The target is a general stress protein FMN-binding split barrel domain-containing protein from Bacteroidota.

Target sequence: MKLTNAAREIMSAAGTCALITLDEEGRPRVRAMDPFAPEGDFTVWFGTNSKSRKVNQIENDPRVTLYYLDGDASGYVMIHGTAQLINDPFEKEKRWKDAWEAFYKDKTEDYLLIKVSPIWMEVSSTSRGIYGDTITWQPPKVLFESVP

Starting minibinder sequence: VTIDEAVEVIIAALRILVEDGLMTPSEAARSSLDEDYDDVAAFYSSSEFREYLRRRLEEEGFL

Predicted complex (target, then binder):
């Protein structure tokens, strides 16, 4: 099975992921998110509150890491990328979940998108036979080429 | 997404940060406990989620 196929299966089945941002001192901050399914190029979108701490952190430093667990502690997908904050009404309407009506008091003002563009990812899954290197223990990696 | 699934992915991520030497266990716990949880807590209050996360972090030895 190709690494990208395994990663997509893990990400689609997970239902949630950790988003790791950097605070003003460069320290990691971690919370669970409700991701949209990865796009063909592994771009990942989130909806969030425009006034949340994670938005301020991304404004200060756009480097982020996504972390998805594979089922039954079989492994994970870790994506290192950059985040952009997107407030375009067309993109926001396209990426709306009806259940979010309960969260966003003012959809125009309180609802913001995070677009994570991947740089590279690690994939590990014992159930899929994807193991780390026996010497370095590093999982296999996928590099994404950025369009300049 | 259940509260357990959200907490499990957080704990797994924090464990990596501690193992990589980026944070002490207590720093890792604060890095998550002080965050906003409105994005995941569709069916739970932020205080319920944070209390559950704190208990799990204590169980896992972060606190």
């Amino acid at each position: 099975m190709k690494l990208t196929n395994a990663a997509r299966e893990i990400m689609s089945a997970a239902g949630t992921c950790a988003l790791i941002t950097l605070d003003e001192e460069g320290r990691p901050r971690v919370r669970a998110m409700d991701p949209f399914a990865p796009e063909g190029d592994f771009t990942v979108w989130f909806g969030t509150n425009s006034k949340s701490r994670k938005v301020n952190q991304i404004e200060n430093d756009p480097r982020v890491t996504l972390y998805y667990l594979d089922g039954d502690a079989s492994g994970y997908v870790m994506i290192h990328g950059t985040a952009q904050l997107i407030n375009d009404p067309f993109e926001k309407e396209k990426r709306w979940k009806d259940a979010w009506e309960a969260f966003y008091k003012d959809k125009t003002e309180d609802y913001l998108l995070i677009k994570v563009s991947p740089i590279w990812m690690e994939v590990s899954s014992t159930s899929r036979g994807i193991y780390g290197d026996t010497i370095t223990w590093q999982p296999p990696k996928v590099l994404f080429e950025s369009v300049p | 997404v259940t509260i357990d699934e959200a907490v499990e992915v957080i704990i797994a991520a924090l464990r990596i940060l501690v193992e990589d030497g980026l944070m002490t266990p207590s720093e890792a716990a604060r890095s998550s406990l002080d965050e906003d949880y409105d994005d995941v807590a569709a069916f739970y209050s932020s205080s319920e989620f944070r209390e559950y996360l704190r208990r799990r972090l204590e169980e896992e030895g972060f606190l």

All structures and outcomes here are computed predictions, and no affinity has been measured.

Q: What happens with V9M and L17W, in the binder's first helix?

A: The pair is predicted to weaken binding greatly. Val9 originally lies against the target's Cys17, Ala18, Tyr67 and Leu69, and Leu17 against its Pro28. The larger side chains may not fit, but the variant cannot be placed reliably enough to tell. The starting design remains the running best.

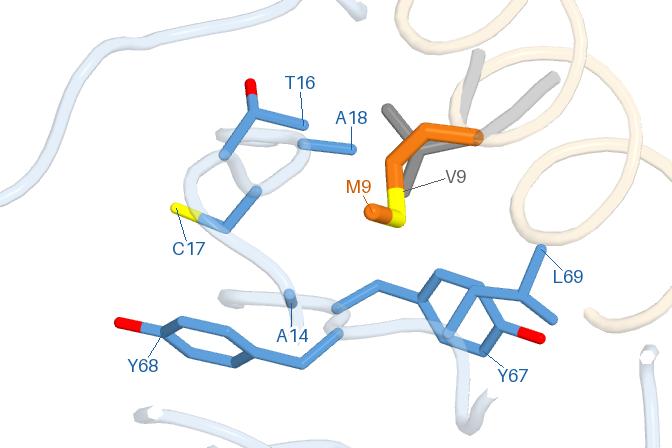
V9M is shown with the old side chain in gray, the new one in orange and target residues, including Cys17, Ala18, Tyr67 and Leu69, in blue. These views use one predicted model apiece and draw its polar contacts as dashes; a bond that most other predictions lack is treated as absent in the text.

Q: How does S31A in the second helix fare with Y37L, D39K and V40A in the following loop?

A: This variant scores far below the start. The binder shifts, and all three loop positions lose their contacts. Asp39 had hydrogen-bonded to the target's Thr48 and formed a salt bridge with its Lys54, so a lysine here may be repelled, though its effect is not isolated.

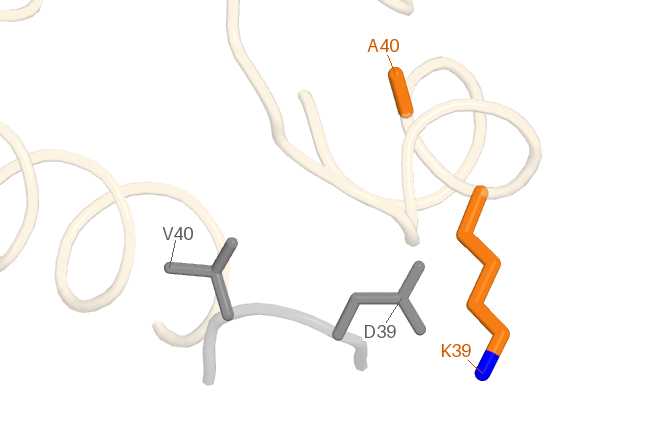
D39K and V40A are shown with the old binder laid onto the new pose and no target residue near enough to draw.

Q: What about D20R in the first helix, with V40A in the loop?

A: Together they are predicted to improve binding. Asp20 had no stable partner, whereas Arg20 forms a salt bridge with the target's Glu122 and a hydrogen bond to its Tyr76. Position 40 trades the target's Ala32 and Met33 for Tyr104. A positive charge plausibly suits the neighborhood of Glu122, but either substitution could contribute. Both enter the running best.

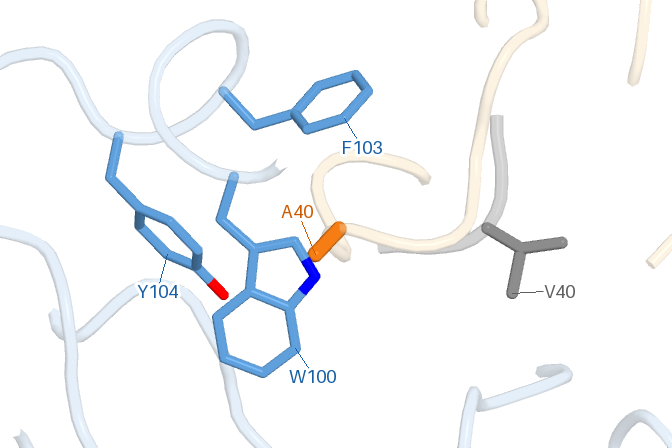
V40A is shown near target Trp100, Phe103 and Tyr104, with the old binder laid onto the new pose.

Q: What do the loop substitutions E35F and A41F do?

A: They leave predicted binding about unchanged. Phe35 gives up the glutamate's salt bridge to the target's Arg31, but the binder's Asp36 picks one up. Phe41 extends its contact from the target's Asp34 to Thr16, Ala32 and Met33. Gains and losses may cancel, and neither substitution is kept.

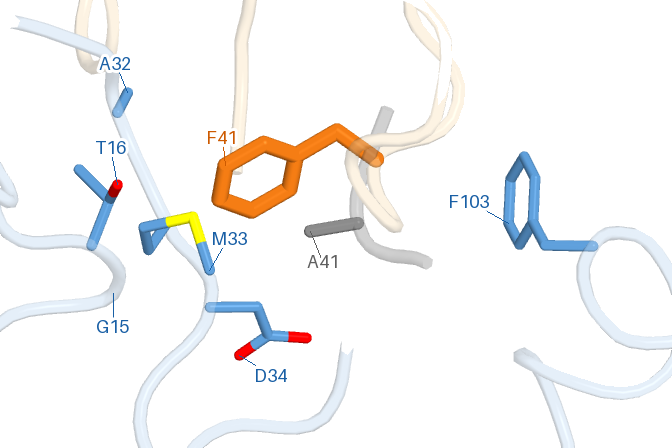
A41F is shown beside target Thr16, Ala32, Met33 and Asp34.

Q: How does E5R in the first helix do alongside A42F in the loop?

A: This variant outperforms the running best in silico. Glu5 only grazed the target's Thr16, while Arg5 hydrogen-bonds to the target backbone at Ala14, Leu69 and Asp70. Arginine can donate to several carbonyls at once, making it the likelier contributor, since Phe42 finds no lasting contact. Both are carried forward.

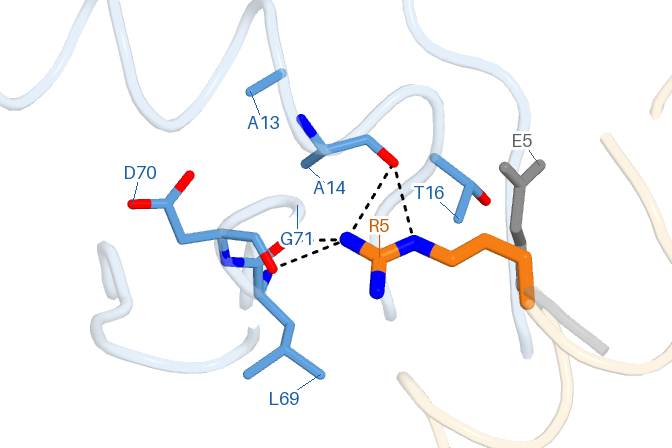
E5R is shown among target Ala14, Thr16, Leu69 and Asp70.

Q: What follows from R20S and S31A in the helices, plus Y37L and Y44F in the loop?

A: The set is predicted to be harmless, with no real gain, and is not kept. Ser20 loses the bridge to the target's Glu122, and Leu37 leaves its Arg31. Ala31 retains the backbone hydrogen bond to the target's Val30, which needs no particular side chain, and position 44 remains unengaged. The Arg20 bridge thus seems dispensable in this combination.

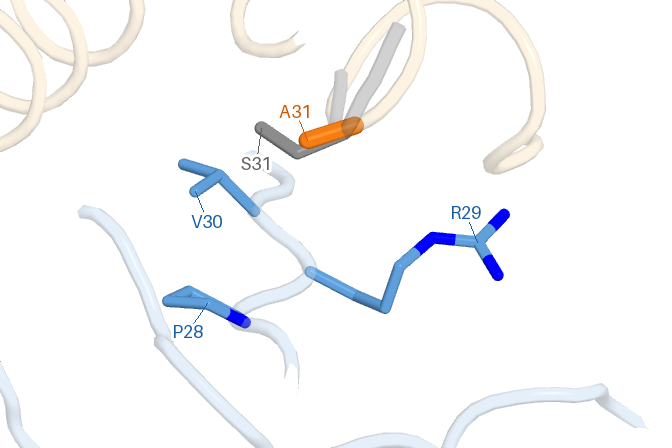
S31A is shown beside target Pro28, Arg29 and Val30.

Q: What is the effect of R5Y and V9P in the first helix?

A: They are predicted to impair binding. Tyr5 replaces the arginine's hydrogen bonds with a link from its own backbone to the target's Thr16. Pro9 keeps the target's Cys17 but loses Thr16 and Tyr67, and proline may also distort the helix. Both are dropped.

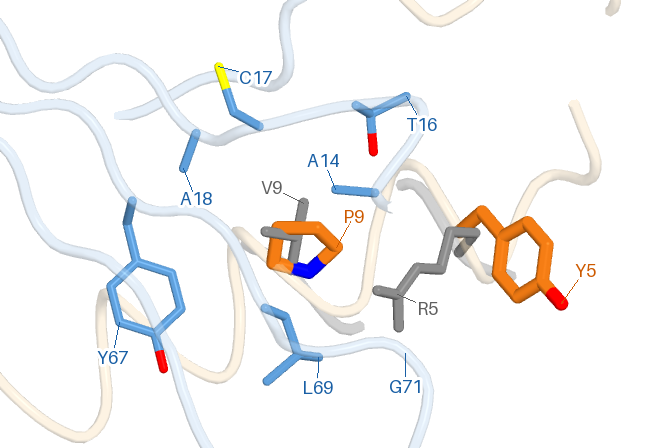
V9P and R5Y are shown near target Ala14, Thr16, Cys17, Tyr67 and Leu69.

Q: How do R20K in the first helix and Y37E in the loop compare?

A: The variant scores below the running best. Despite its charge, Lys20 does not maintain the bridge to the target's Glu122. Glu37 loses the ring's packing on the target's Arg31 and only brushes Lys54. Similar losses were tolerated with serine and leucine, so these contacts do not fully explain the decline.

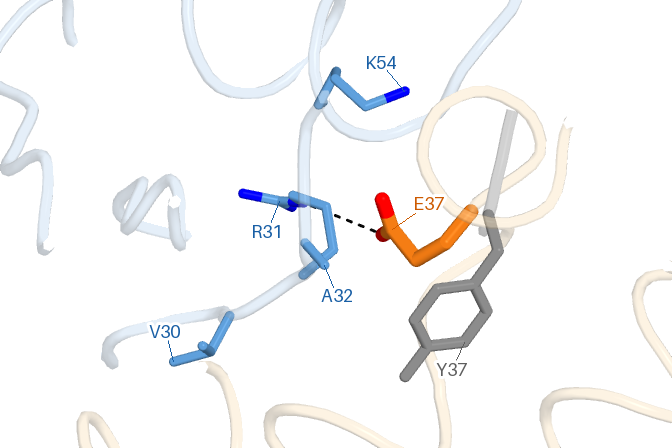
Y37E is shown near target Arg31, Ala32 and Lys54.

Q: What comes of L14G and R20Y, both in the first helix?

A: Predicted binding weakens sharply. Gly14 loses the leucine's packing on the target's Val30, Tyr20 loses the bridge to its Glu122, and the binder's Ala12 and Ala13 slip off target Leu69 and Tyr67 respectively. Glycine removes a hydrophobic contact and tends to loosen helices, so it is a plausible but unproven cause.

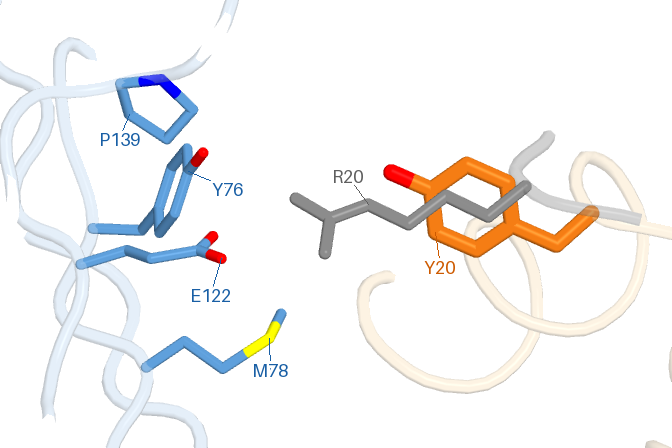
R20Y is shown near target Tyr76, Met78 and Glu122.

Q: What about E8Q, I10M and L17F in the first helix, with E35K in the loop?

A: The combination underperforms in silico. Gln8 still touches the target's Leu69, Met10 adds its Val30, and Phe17 adds its Pro28 and Thr65. Lys35, however, loses the salt bridges to target Arg29 and Arg31 and the hydrogen bond to Gln57. Since phenylalanine was tolerated there, charge repulsion may matter more than the missing bridges.

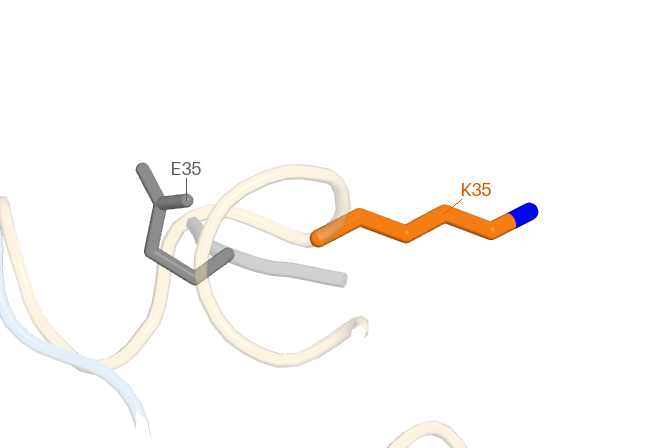
E35K is shown with the old binder laid onto the new pose and no target residue within drawing range.

Q: How does the design respond to A41Y and F43W in the loop?

A: It scores level with the running best, which stays. Tyr41 rests on the target's Asp34, where alanine had only skimmed Phe103, while Trp43 loses the phenylalanine's contact with target Ala32. Larger rings seem to offer no net benefit here.

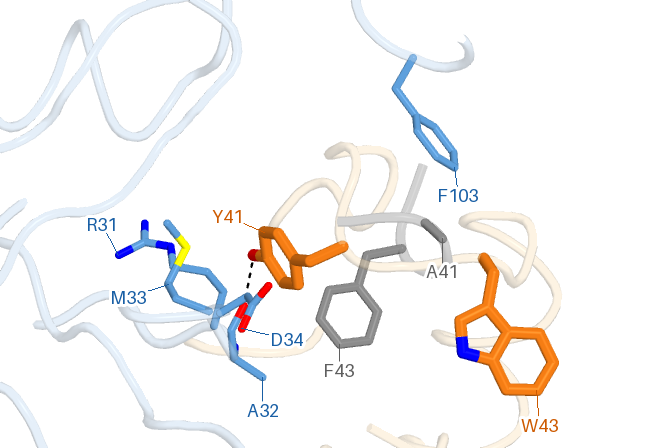
A41Y and F43W are shown near target Ala32, Met33, Asp34 and Phe103.

Q: What do R30H in the second helix and D38H in the loop change?

A: Predicted binding hardly moves, and neither is adopted. Position 30 only grazes the target's Arg29 either way. Asp38, which by now holds the hydrogen bond to target Thr48 and the salt bridge to Lys54, gives way to a histidine lying on target Arg31. Those polar links appear replaceable.

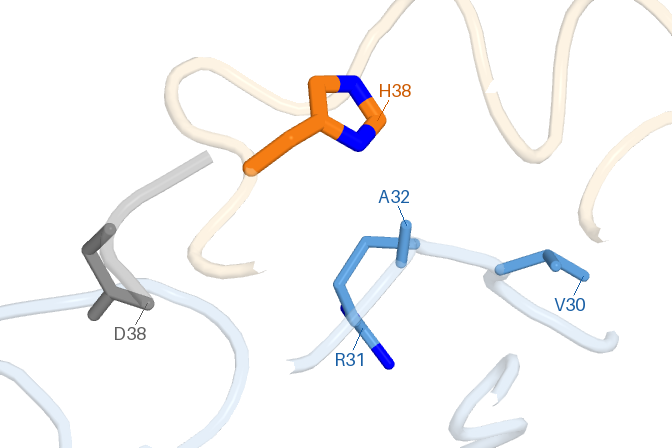
D38H is shown near target Val30, Arg31 and Ala32, with the old binder laid onto the new pose.

Q: How does S31A in the second helix fare with E35Q, D39P and A40G in the loop?

A: The set is predicted to be neutral and is not kept. Ala31 again preserves the backbone bond to the target's Val30. Gln35 loses the salt bridges, but its backbone bonds to target Arg53. Positions 39 and 40 make little contact before or after, which may explain their tolerance.

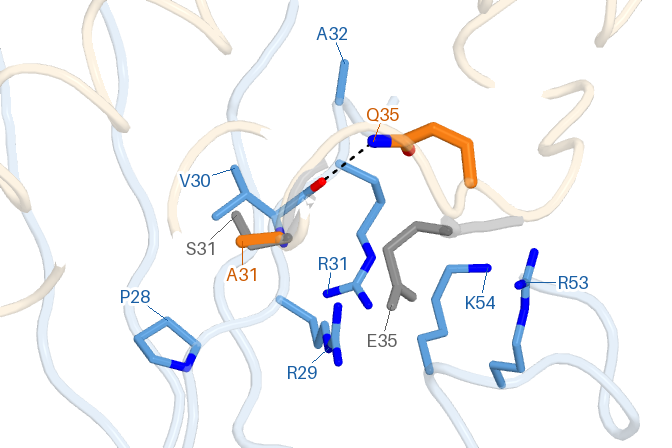
E35Q and S31A are shown near target Arg29, Val30, Arg31 and Arg53.

Q: What happens with F43M and Y44V, further along the loop?

A: They perform about like the running best in silico, so it stands. Position 43 swaps the target's Ala32 for Phe103, and position 44 has no stable partner in either form. Neither seems to require a ring.

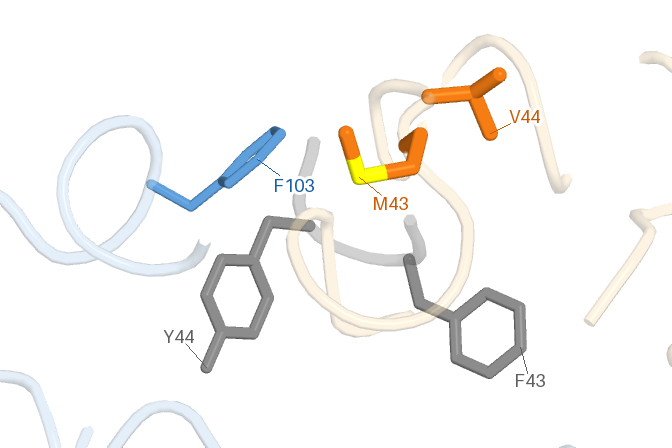
F43M and Y44V are shown with target Phe103 and the old binder laid onto the new pose.

Q: What results from V9Q and R20H in the first helix, with D38E and D39H in the loop?

A: They are predicted to be very harmful. His20 loses the bridge to the target's Glu122, while Glu38 keeps the links to its Thr48 and Lys54. Gln9 leaves target Tyr67 and bonds to the Leu69 backbone, and His39 reaches target Gly47, Trp100, Phe103 and Tyr104. The contacts do not explain so large a fall, though burying polar groups at hydrophobic sites may be costly.

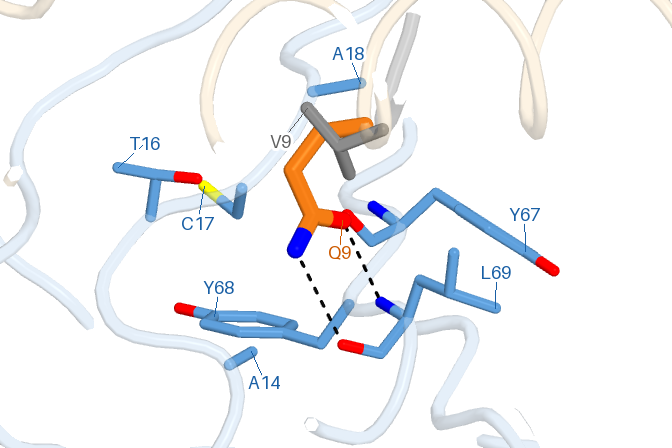
V9Q is shown among target Thr16, Cys17, Tyr67, Tyr68 and Leu69.

Q: How do A12L and S31L in the helices do with F43L and Y44A in the loop?

A: This variant scores below the running best. Leu12 touches the same target residues as alanine, Tyr67 and Leu69. Leu43 loses the target's Ala32, and Ala44 stays unengaged. Leu31 packs against target Arg27 and Arg29 but loses the backbone bond to Val30, suggesting that bulk here pushes the backbones apart.

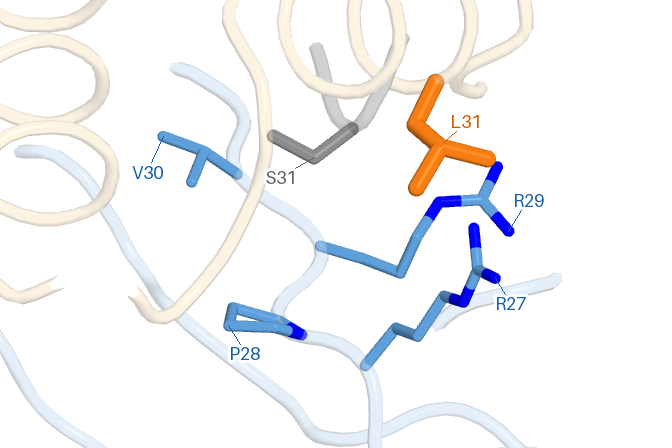
S31L is shown beside target Arg27, Arg29 and Val30.

Q: What about V1L at the binder's N-terminus and I16W in its first helix?

A: The pair is predicted to weaken binding. Leu1 still meets the target's Thr16, and Trp16 meets its Tyr67, Tyr76 and Met78, just as isoleucine did. The binder's Glu8 loses target Leu69, so the added bulk may nudge the helix, but the contacts reveal little more.

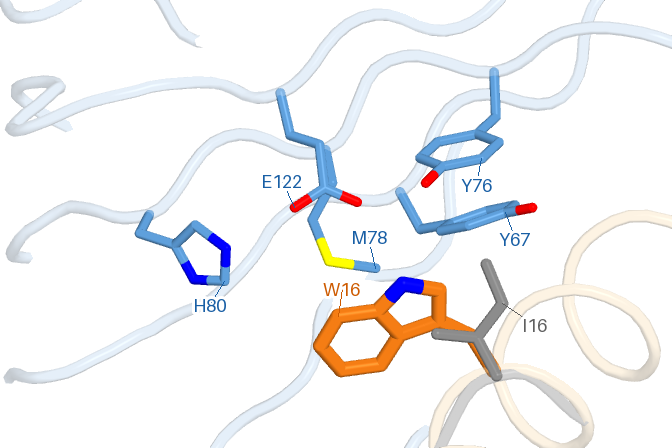
I16W is shown against target Tyr67, Tyr76 and Met78.

Q: What is the effect of I10E, I16T and D34E in the helices, with D39P in the loop?

A: They are predicted to strengthen binding. Glu10 packs on the target's Val30 and Arg31 and hydrogen-bonds to the Ala32 backbone, which isoleucine's side chain cannot do. The smaller Thr16 keeps only target Tyr67. Glu34 trades a salt bridge to target Arg29 for a bond from its own backbone, and Pro39 settles on target Phe103. None can be credited alone, and all four join the running best.

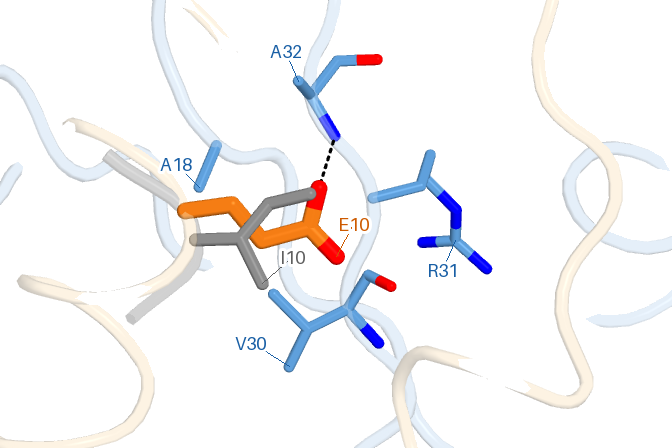
I10E is shown beside target Val30, Arg31 and Ala32.

Q: How do R5Y, A13G and E34A in the helices fare with Y37R in the loop?

A: They underperform in silico. Tyr5 bonds to the target's Leu69 backbone but loses Ala14 and Asp70. Gly13 nearly loses target Tyr67, Ala34 drops the bond to target Arg29, and Arg37 leaves target Arg31, perhaps through repulsion. The running best is unchanged.

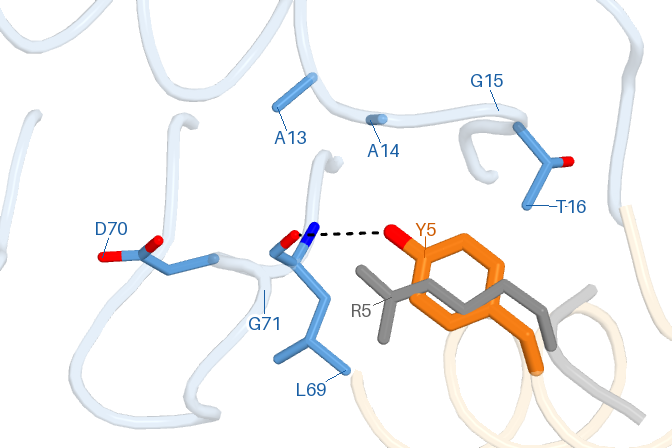
R5Y is shown near target Ala14, Thr16, Leu69 and Asp70.

The best design overall carries E5R, I10E, I16T, D20R, D34E, D39P, V40A and A42F. It scores far above the start, and its interface is predicted with confidence.

Final sequence: VTIDRAVEVEIAALRTLVERGLMTPSEAARSSLEEDYDPAAFFYSSSEFREYLRRRLEEEGFL

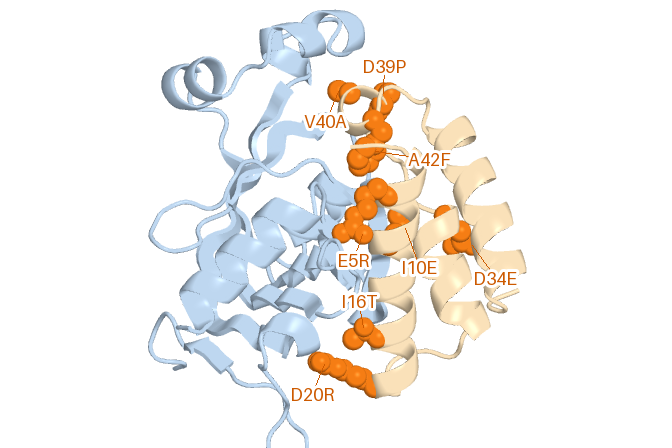
The final complex is shown with the target in pale blue, the binder in pale orange and side chains that differ from the start as orange spheres.

Since every variant combines substitutions, the preferences at single positions are inferences. Along the binder's first helix, the predictions favor Arg5 for bonding to the target backbone, and compact Val9, Ala12, Ala13 and Thr16 against the target surface around Cys17, Tyr67 and Leu69. They also favor Glu10 beside the target's Arg31 and Ala32, and Leu14 on its Val30. Arg20 suits the target's Glu122, though serine can be tolerated.

Further along the binder, they favor a small residue at 31 and an acidic stretch at 34 to 36 and 38, facing the target's Arg29, Arg31, Arg53 and Lys54, although individual salt bridges appear expendable. The binder's Tyr37 rests on target Arg31, and its Pro39 and Ala40 meet the aromatic patch at target Trp100 and Phe103. Binder positions 41, 43 and 44 are fairly forgiving.

The predictions argue against tyrosine at 5, replacing Val9, glycine at 13 or 14, added bulk at 12, 16, 17 or 31, and positive charge at 35, 37 or 39, opposite the target's basic patch.